Scientist: The surface this nanobody covers on dihydroneopterin aldolase from Sphingomonadales is a patch of strands and neighbouring loops.

The target sequence is: MGEPQYATRVRVRDLPLLADIGINPDEIGRRQPLVISVELLLSADRVDGIAETVDYRRVAQAAEDLALVHIPLIETFAQRLGERCLDFSMVVEARVSVDKPFALTRGLAGVEVVVVRR

The starting binder is: QVQLVESGGGLVQPGGSLRLSCAASGFTFDNYWDNWVRQPPGKGLEWVSGITSKGGTITYADSVEGRFTIIRDNDKKMVYLQMTSLKTEDTAVYYCARYSLGRSERTYNHEGQGTQVTVSS

In silico complex, binder last:
């Protein structure tokens, strides 16, 4: 029987946070909710220890840190969060979803960005 | 499927108080984020306050912190917004909205008619 191969993703799903986001004058300097999800593909085939994985609390903290400054577009927020996640050396792909739940009077606006290590 | 119905709006003088109610009915999962949002005349939606179903984390917009209190009553399936020290800038239609957390199902915004709050001399 051959050795199995693994693909491991670390996930933060539906993290609500307040962010200074948007281009309208009414939005600038005023926080509003975003809902963030992140999936990180790990480089290791098998995860045997802490050094081969990511603490998902650090992922949540990275999102909270980005929310402290004004970012005009949720696309940019998602791109920057994905880039921050690739600062973890064991991460080869970051998939970031950002919902802006109150951007529309009906429906749910959002973006999804995939950032891959070259 | 959950339905949220707002009530309790009215005409009040500056400095006054008002309590809004949001009645939840129908099916919902137990991990959600309830929010009050408002739409001032001629403007888009402005988030006011939120409370999570798990952990009971409460947050407020800077413009209302210290004046508004969000309250949840799980037994009655109600969410309230207690408003005090009301200002003319608080004039808006107020909606409650529920966002489902931790599921792959589609998340809903508000679908109620809202409740009008008018703060005027």
């Amino acid at each position: 029987m051959g050795e199995p191969q693994y693909a491991t993703r670390v996930r933060v799903r539906d993290l609500p946070l307040l962010a200074d986001i948007g281009i309208n004058p009414d939005e600038i300097g005023r926080r509003q909710p975003l809902v963030i999800s992140v999936e990180l593909l790990l480089s290791a085939d098998r995860v045997d220890g802490i050094a081969e994985t990511v603490d998902y609390r650090r992922v949540a903290q990275a999102a909270e840190d980005l929310a402290l400054v004004h970012i005009p577009l949720i696309e940019t927020f998602a791109q920057r969060l994905g880039e921050r996640c690739l600062d973890f050396s064991m991460v080869v792909e970051a998939r970031v979803s950002v919902d802006k739940p109150f951007a529309l009077t009906r429906g749910l606006a959002g973006v999804e960005v995939v950032v891959v290590r070259r | 499927q959950v339905q949220l119905v707002e009530s309790g709006g009215g005409l009040v003088q500056p400095g006054g108080s008002l309590r809004l109610s949001c009645a939840a009915s129908g099916f919902t999962f137990d991990n959600y984020w309830d929010n009050w949002v408002r739409q001032p005349p001629g403007k888009g939606l402005e988030w006011v306050s939120g409370i999570t179903s798990k952990g009971g984390t409460i947050t407020y917009a800077d413009s209302v912190e210290g004046r508004f209190t969000i309250i949840r009553d799980n037994d009655k399936k109600m969410v309230y917004l207690q408003m005090t020290s009301l200002k003319t800038e608080d004039t808006a239609v107020y909606y409650c909205a529920r966002y489902s957390l931790g599921r792959s199902e589609r998340t809903y915004n508000h679908e109620g008619q809202g409740t009008q709050v008018t703060v005027s001399s």

Numbering runs sequentially along each chain, without an antibody scheme. What does that surface offer?

Colleague: The target presents nonpolar P16, L18, P33, V35, P101 and F102, alongside charged R13, D14, R31 and D99. All structures and binding outcomes here are computed estimates, and none has been measured.

Scientist: The parent sequence is always the best design so far. The first mutant has Y to N at position 99, N to F at 109 and H to T at 110. Binder Y99 rests against target V35, D99, P101 and L108 and hydrogen-bonds to D99, N109 grazes target G107, and H110 hydrogen-bonds to target T105's backbone. Is this mutant worse at binding?

Colleague: Yes, it is predicted to be far worse. No reliable pose emerges, and the blame can't be divided among the replacements.

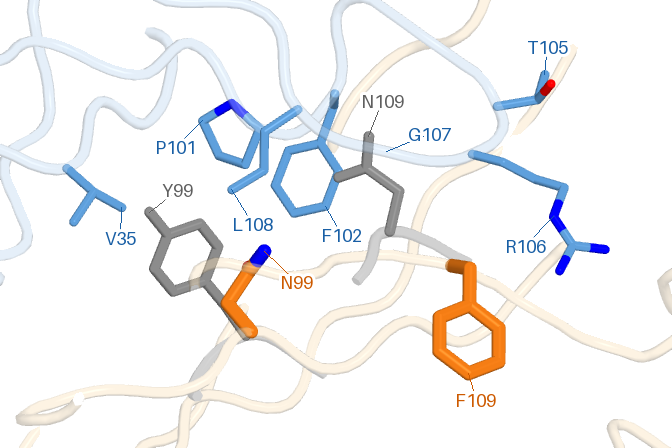
Y to N at position 99 and N to F at 109 near target V35, P101 and G107, with old side chains gray, new ones orange and target residues blue. These views use one predicted model apiece and draw its polar contacts as dashes; the discussion ignores those that don't recur across predictions.

Scientist: Binder W33 lies against target P16, P33 and V35. Which direction does binding move with W to I at position 33?

Colleague: Sharply downward, in the prediction. The binder can't be placed with confidence; isoleucine is probably too small to span that nonpolar patch.

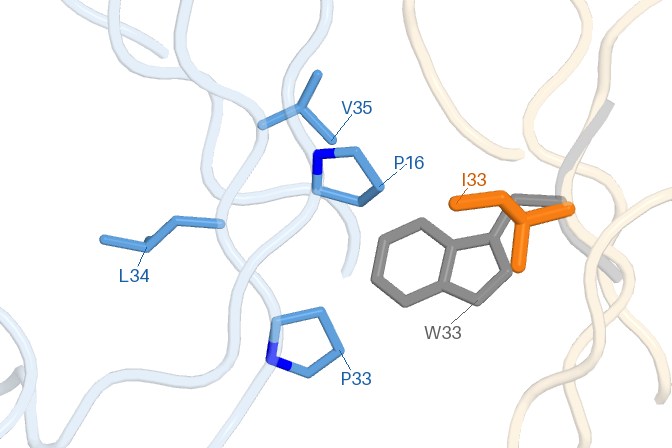
W to I at position 33, laid onto the earlier pose, near target P16, P33 and V35.

Scientist: Take Y to F at position 99, L to K at 101 and N to I at 109. The tyrosine hydrogen-bonds to target D99, the leucine contacts target D14, and the asparagine grazes target G107. Would these tighten or loosen the grip?

Colleague: Loosen it, as modelled. Binder K101 forms a salt bridge with target D14 and I109 meets target P101 and L108, but F99 lacks the hydroxyl for target D99. Binder N35 also loses target F102, and H110 its hydrogen bond. Those losses may outweigh the gains.

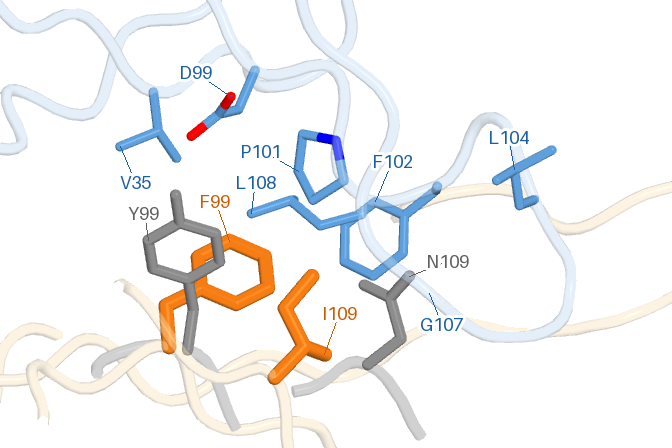
Y to F at position 99 and N to I at 109, near target V35, D99 and P101.

Scientist: Binder Y108 has no lasting contact. What verdict would you give Y to L at position 108?

Colleague: Favourable; predicted binding goes up, and this becomes the parent sequence. The leucine settles against target P101 and F102, where a compact nonpolar side chain seems to fit better.

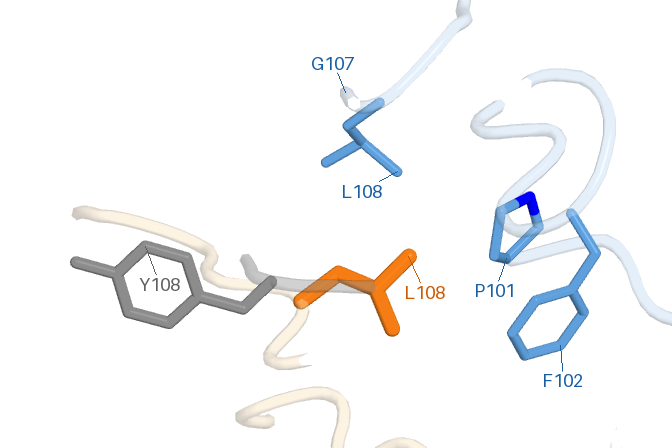
Y to L at position 108, near target P101 and F102.

Scientist: Binder G102 makes a backbone hydrogen bond to target D14, which binder R103 only brushes. Would G to H at position 102 with R to Q at 103 improve our hit?

Colleague: No, a predicted setback. Both new residues merely skim target D14, and the hydrogen bond disappears. That may contribute, though neither replacement is isolated.

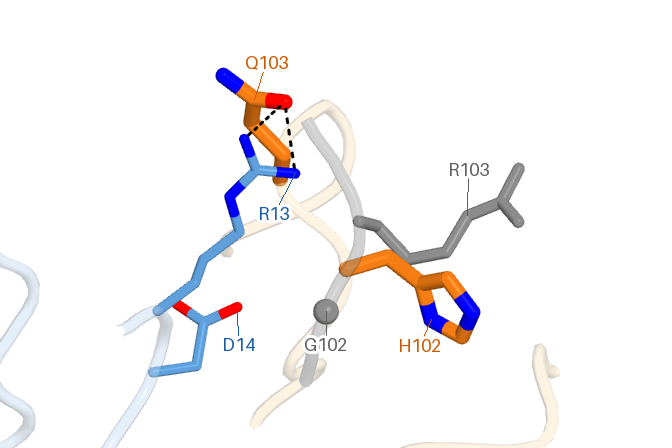
G to H at position 102 and R to Q at 103, near target R13 and D14.

Scientist: Neither F29 nor T52 of the binder steadily touches the target. Would ordering F to S at position 29 with T to V at 52 give me a better binder?

Colleague: No, expect an equivalent one, so the parent sequence stays. The serine makes no steady contact and the valine only just reaches target P16, apparently changing little.

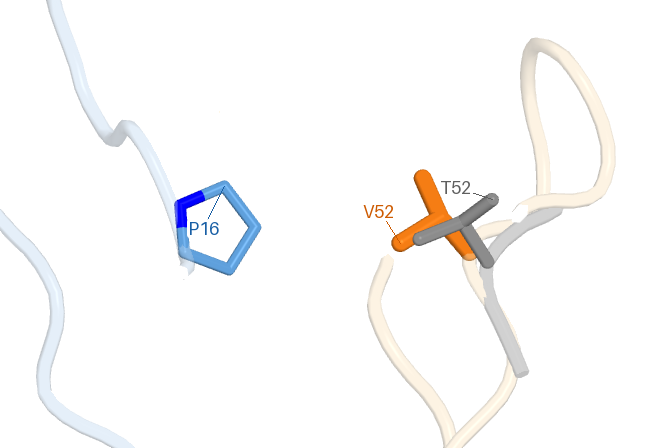
T to V at position 52, near target P16.

Scientist: Binder R103 brushes target D14. Is the mutant with R to G at position 103 worse than the parent sequence?

Colleague: No, they're computed to be comparable, and it isn't kept. The glycine grazes target R13, and binder R106 gains a salt bridge with target D99. The arginine at 103 looks dispensable.

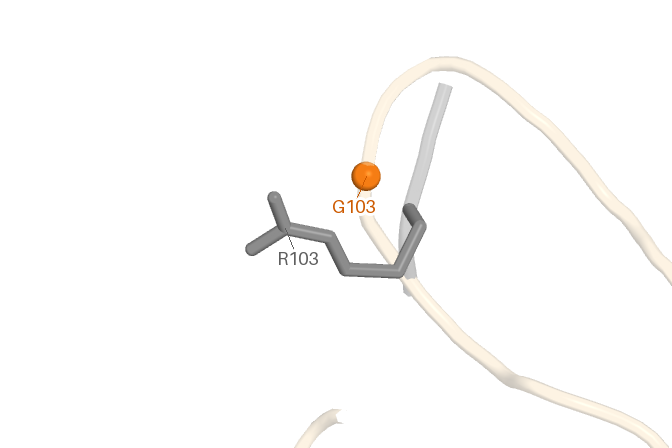
R to G at position 103, with no target residue close enough to draw.

Scientist: Which way does binding move with W to F at position 33, where tryptophan covers target P16, P33 and V35?

Colleague: Far downward, by prediction. Phenylalanine retains only V35, and binder G102 loses its hydrogen bond to target D14. In this background, the smaller ring seems to cover too little.

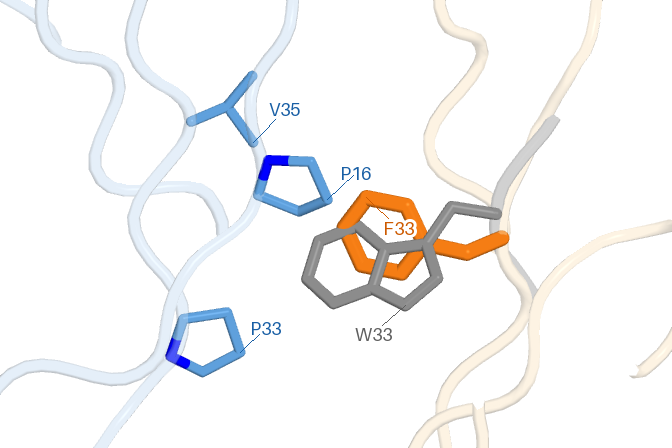
W to F at position 33, near target P16, P33 and V35.

Scientist: Binder Y99 sits against target V35, P101 and L108 while hydrogen-bonding to target D99. Would Y to S at position 99 tighten or loosen the grip?

Colleague: Loosen it greatly, the prediction says, leaving no dependable pose. Serine has a hydroxyl, but presumably lacks the ring's reach and nonpolar surface.

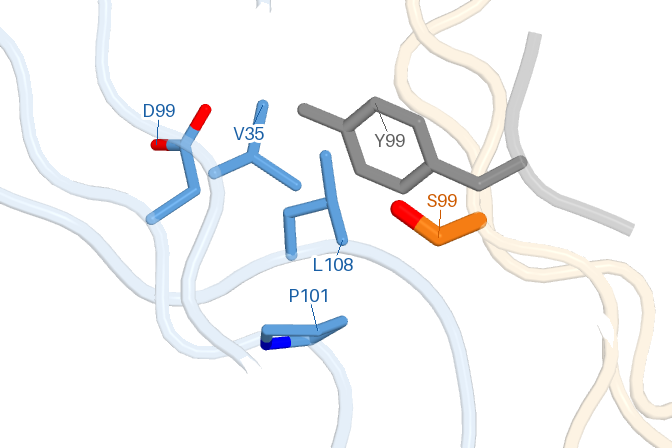
Y to S at position 99, near target V35, D99, P101 and L108.

Scientist: Binder L108 leans on target P101 and F102. What is your verdict on L to F at position 108?

Colleague: Unfavourable; modelled binding goes down. Phenylalanine touches the same residues and binder R106 gains a salt bridge with target D99, so the contacts don't explain the drop.

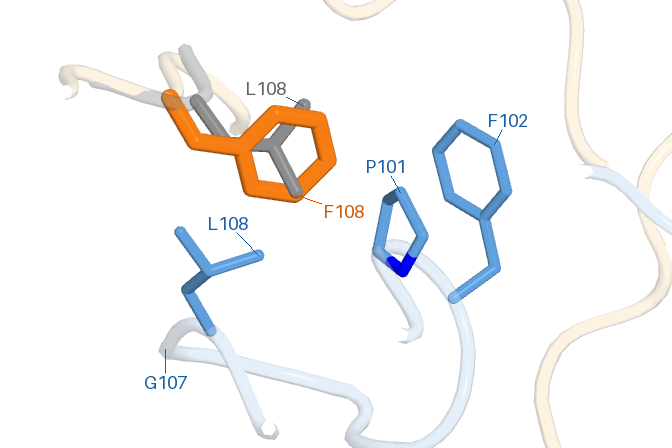
L to F at position 108, near target P101 and F102.

Scientist: Consider T to V at position 52, T to W at 57 and R to G at 103. Neither threonine has a steady contact, and the arginine brushes target D14. Would switching improve our hit?

Colleague: Yes, a predicted improvement, and all three enter the parent sequence. Binder W57 lies on target P16 and L17, V52 and G103 make only glancing contacts, and binder Y60 gains a backbone hydrogen bond to target R31. The broad ring plausibly helps, since the other replacements appear in neutral mutants, but it is never tested alone.

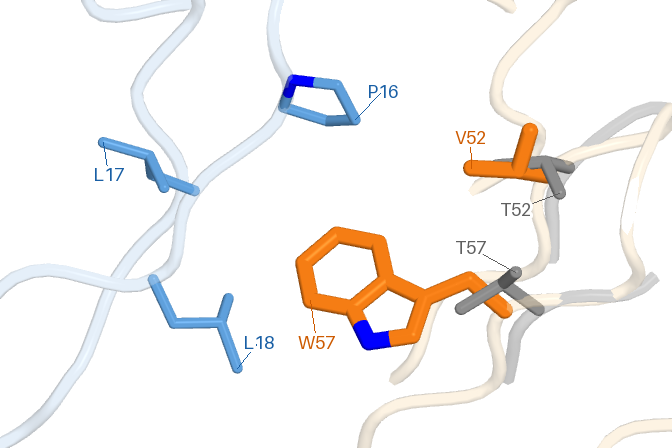
T to W at position 57 and T to V at 52, near target P16, L17 and L18.

Scientist: Binder W33 now covers target P16, L18, P33 and V35, W57 covers target P16 and L17, and G103 skims target D14. Would ordering W to Q at position 33, W to L at 57 and G to D at 103 give me a better binder?

Colleague: No, expect a much worse one. Binder Q33 hardly reaches target P16, L57 loses contact, and hydrogen bonds to target R31 and D99 vanish. Binder D103 gains a backbone hydrogen bond to target D14, but removing both large rings probably dominates.

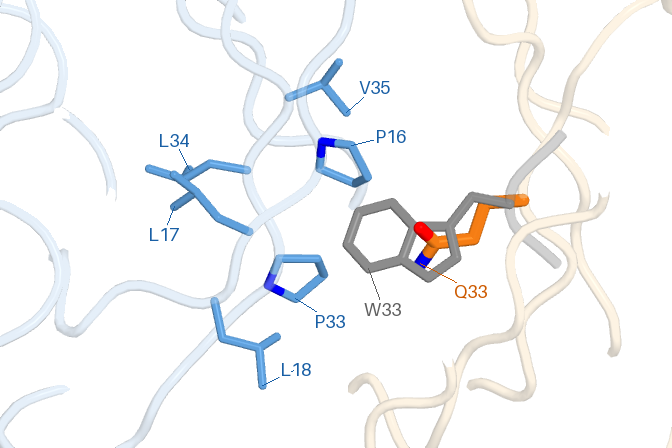
W to Q at position 33, near target P16, L18, P33 and V35.

Scientist: Next is W to F at position 33, S to N at 100 and G to A at 103. The tryptophan covers that same patch, while the others graze target D14. Is this worse than the parent sequence?

Colleague: No, they're predicted to be comparable, and nothing is carried forward. Binder F33 holds target P16 and P33, W57 extends to target L18, and A103 makes a backbone hydrogen bond to target R13. Perhaps W57 now compensates for the smaller ring.

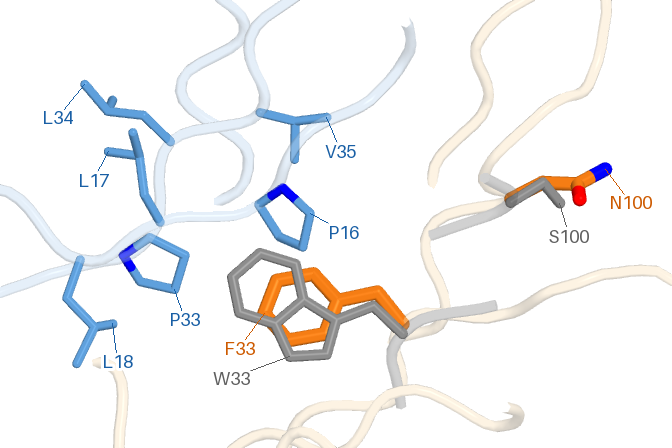
W to F at position 33 and S to N at 100, near target P16, L18 and P33.

Scientist: With binder W33 on its nonpolar patch and G103 skimming target D14, where does binding go with W to V at position 33 and G to D at 103?

Colleague: Steeply downward, as computed. The aspartate forms a salt bridge with target R13, but the valine has no steady contact. A charge pair apparently can't make up for the uncovered patch.

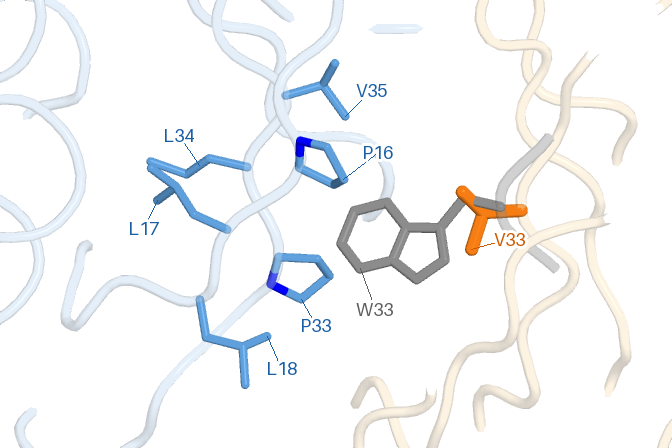
W to V at position 33, near target P16, L18, P33 and V35.

Scientist: Binder F29 has no steady contact, W33 spans the patch, and S100 grazes target D14. Would F to Y at position 29, W to F at 33 and S to P at 100 tighten or loosen the grip?

Colleague: Likely neither, by prediction, so the parent sequence stands. Binder F33 again holds target P16 and P33, while Y29 and P100 add no contacts. This fits support from W57, although both mutants tolerating phenylalanine also change position 100.

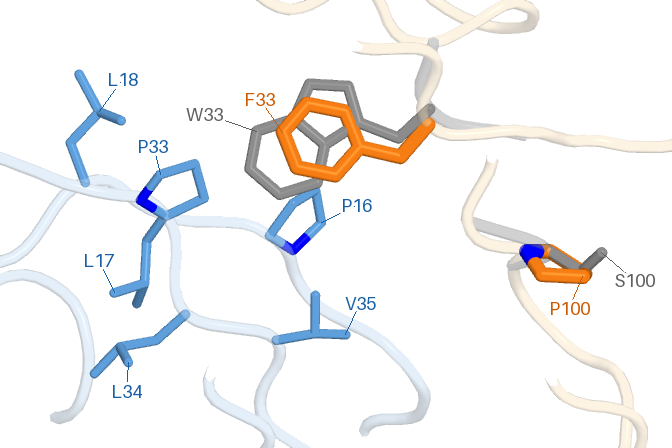
W to F at position 33 and S to P at 100, near target P16, P33 and V35.

Scientist: Binder L101 contacts target D14, and binder L108 contacts target P101 and F102. Binder R106 forms a salt bridge with target D14 and hydrogen-bonds to target S37 and S97. What verdict would you give L to K at position 101, R to Q at 106 and L to Y at 108?

Colleague: Very unfavourable; predicted binding falls a long way. The lysine and glutamine touch target D14 without a salt bridge, and neither binder Y108 nor Y99 holds target P101. Undoing the helpful leucine at 108 probably contributes, as may the lost charge pair.

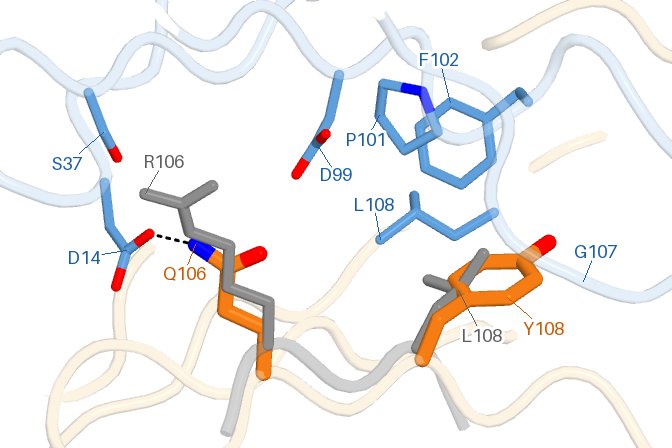
R to Q at position 106 and L to Y at 108, near target D14, S37, P101 and F102.

Scientist: Binder N35 touches target F102, G102 hydrogen-bonds to target D14, and S104 has no stable partner. Would N to Y at position 35, G to E at 102 and S to D at 104 improve our hit?

Colleague: No, it's modelled as a lateral change and isn't kept. Binder Y35 reaches target P33 and F102, and D104 forms a salt bridge with target R13. However, binder E102 loses contact, W33 leaves target P33, and binder R106 nears the like charge of target R13. Gains and losses may cancel.

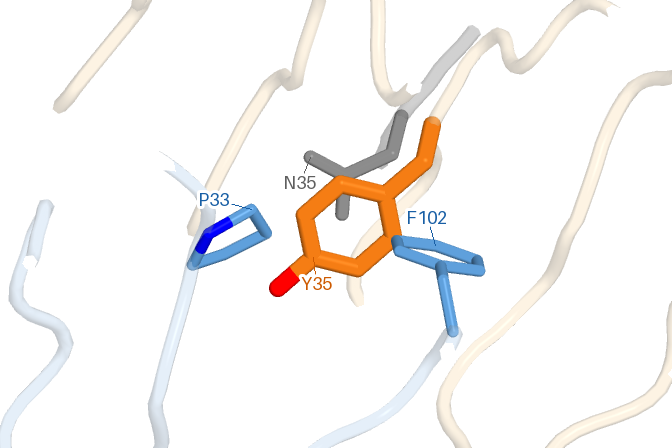
N to Y at position 35, near target P33 and F102.

Scientist: Binder N35 touches target F102, while G55 has no steady contact. Would ordering N to M at position 35 with G to S at 55 give me a better binder?

Colleague: Yes, a better one is predicted, and it becomes the parent sequence. Methionine nestles against target P33 and F102, and binder L108 gains target L108, though binder Y99 loses target P101. The serine has no steady partner, so the flexible nonpolar methionine is the likelier cause, but no mutant separates them.

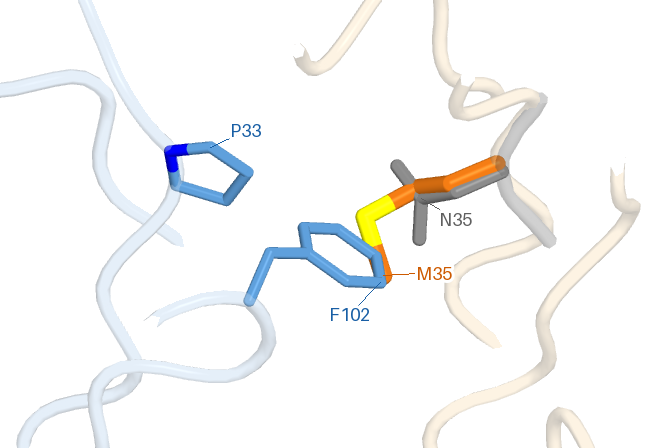
N to M at position 35, near target P33 and F102.

Scientist: Binder W33 still covers target P16, L18, P33 and V35. Is the mutant with W to L at position 33 worse at binding?

Colleague: Yes, far worse in the prediction. Leucine only brushes target P16 and V35, and binder Y60 loses its hydrogen bond to target R31. Even with binder W57 present, this site seems to need an aromatic face.

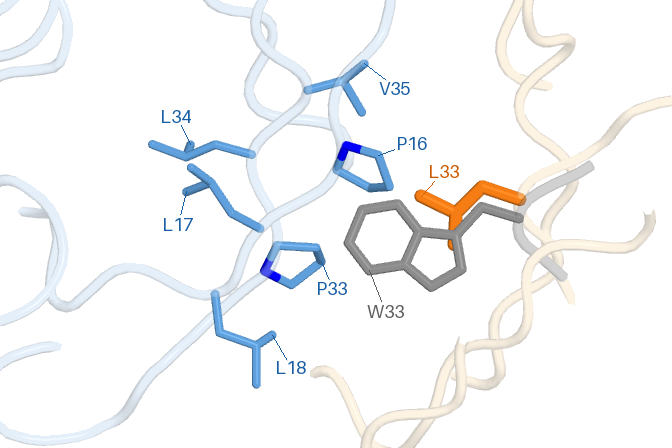
W to L at position 33, near target P16, L18, P33 and V35.

Scientist: Which design is best overall?

Colleague: The one carrying M35, V52, S55, W57, G103 and L108. It is predicted to bind far better than the start, with a confidently modelled interface.

Its sequence is: QVQLVESGGGLVQPGGSLRLSCAASGFTFDNYWDMWVRQPPGKGLEWVSGIVSKSGWITYADSVEGRFTIIRDNDKKMVYLQMTSLKTEDTAVYYCARYSLGGSERTLNHEGQGTQVTVSS

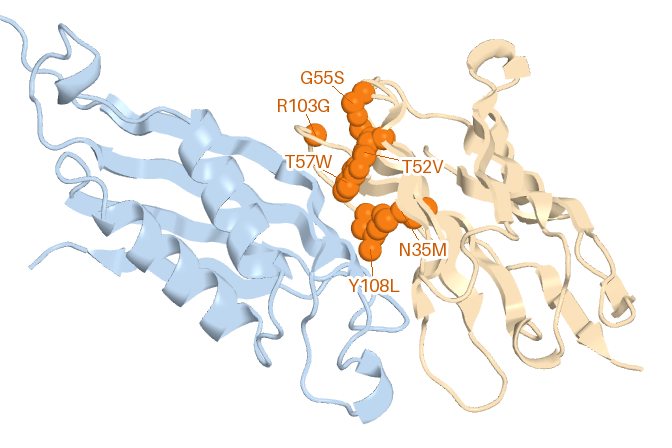
The whole final complex, target pale blue and binder pale orange, with side chains that differ from the start as orange spheres.

Scientist: So what does this target want from a binder?

Colleague: The predictions favour broad aromatic cover of target P16, L18, P33 and V35, led by binder W33 and supported by W47 and W57. They favour tyrosine at binder position 99, offering a ring to target V35 and a hydroxyl to target D99. Around target P101 and F102, they prefer leucine at binder position 108 and probably methionine at 35. Polar contacts complete the modelled interface: binder E46 and D62 pair with target R30 and R31, and binder G102 hydrogen-bonds to target D14.

They argue against nonaromatic residues at binder position 33, where even phenylalanine is tolerated only in some backgrounds, against small polar residues at 99, and against phenylalanine or tyrosine at 108. Nor do they reward giving up nonpolar cover for a new salt bridge.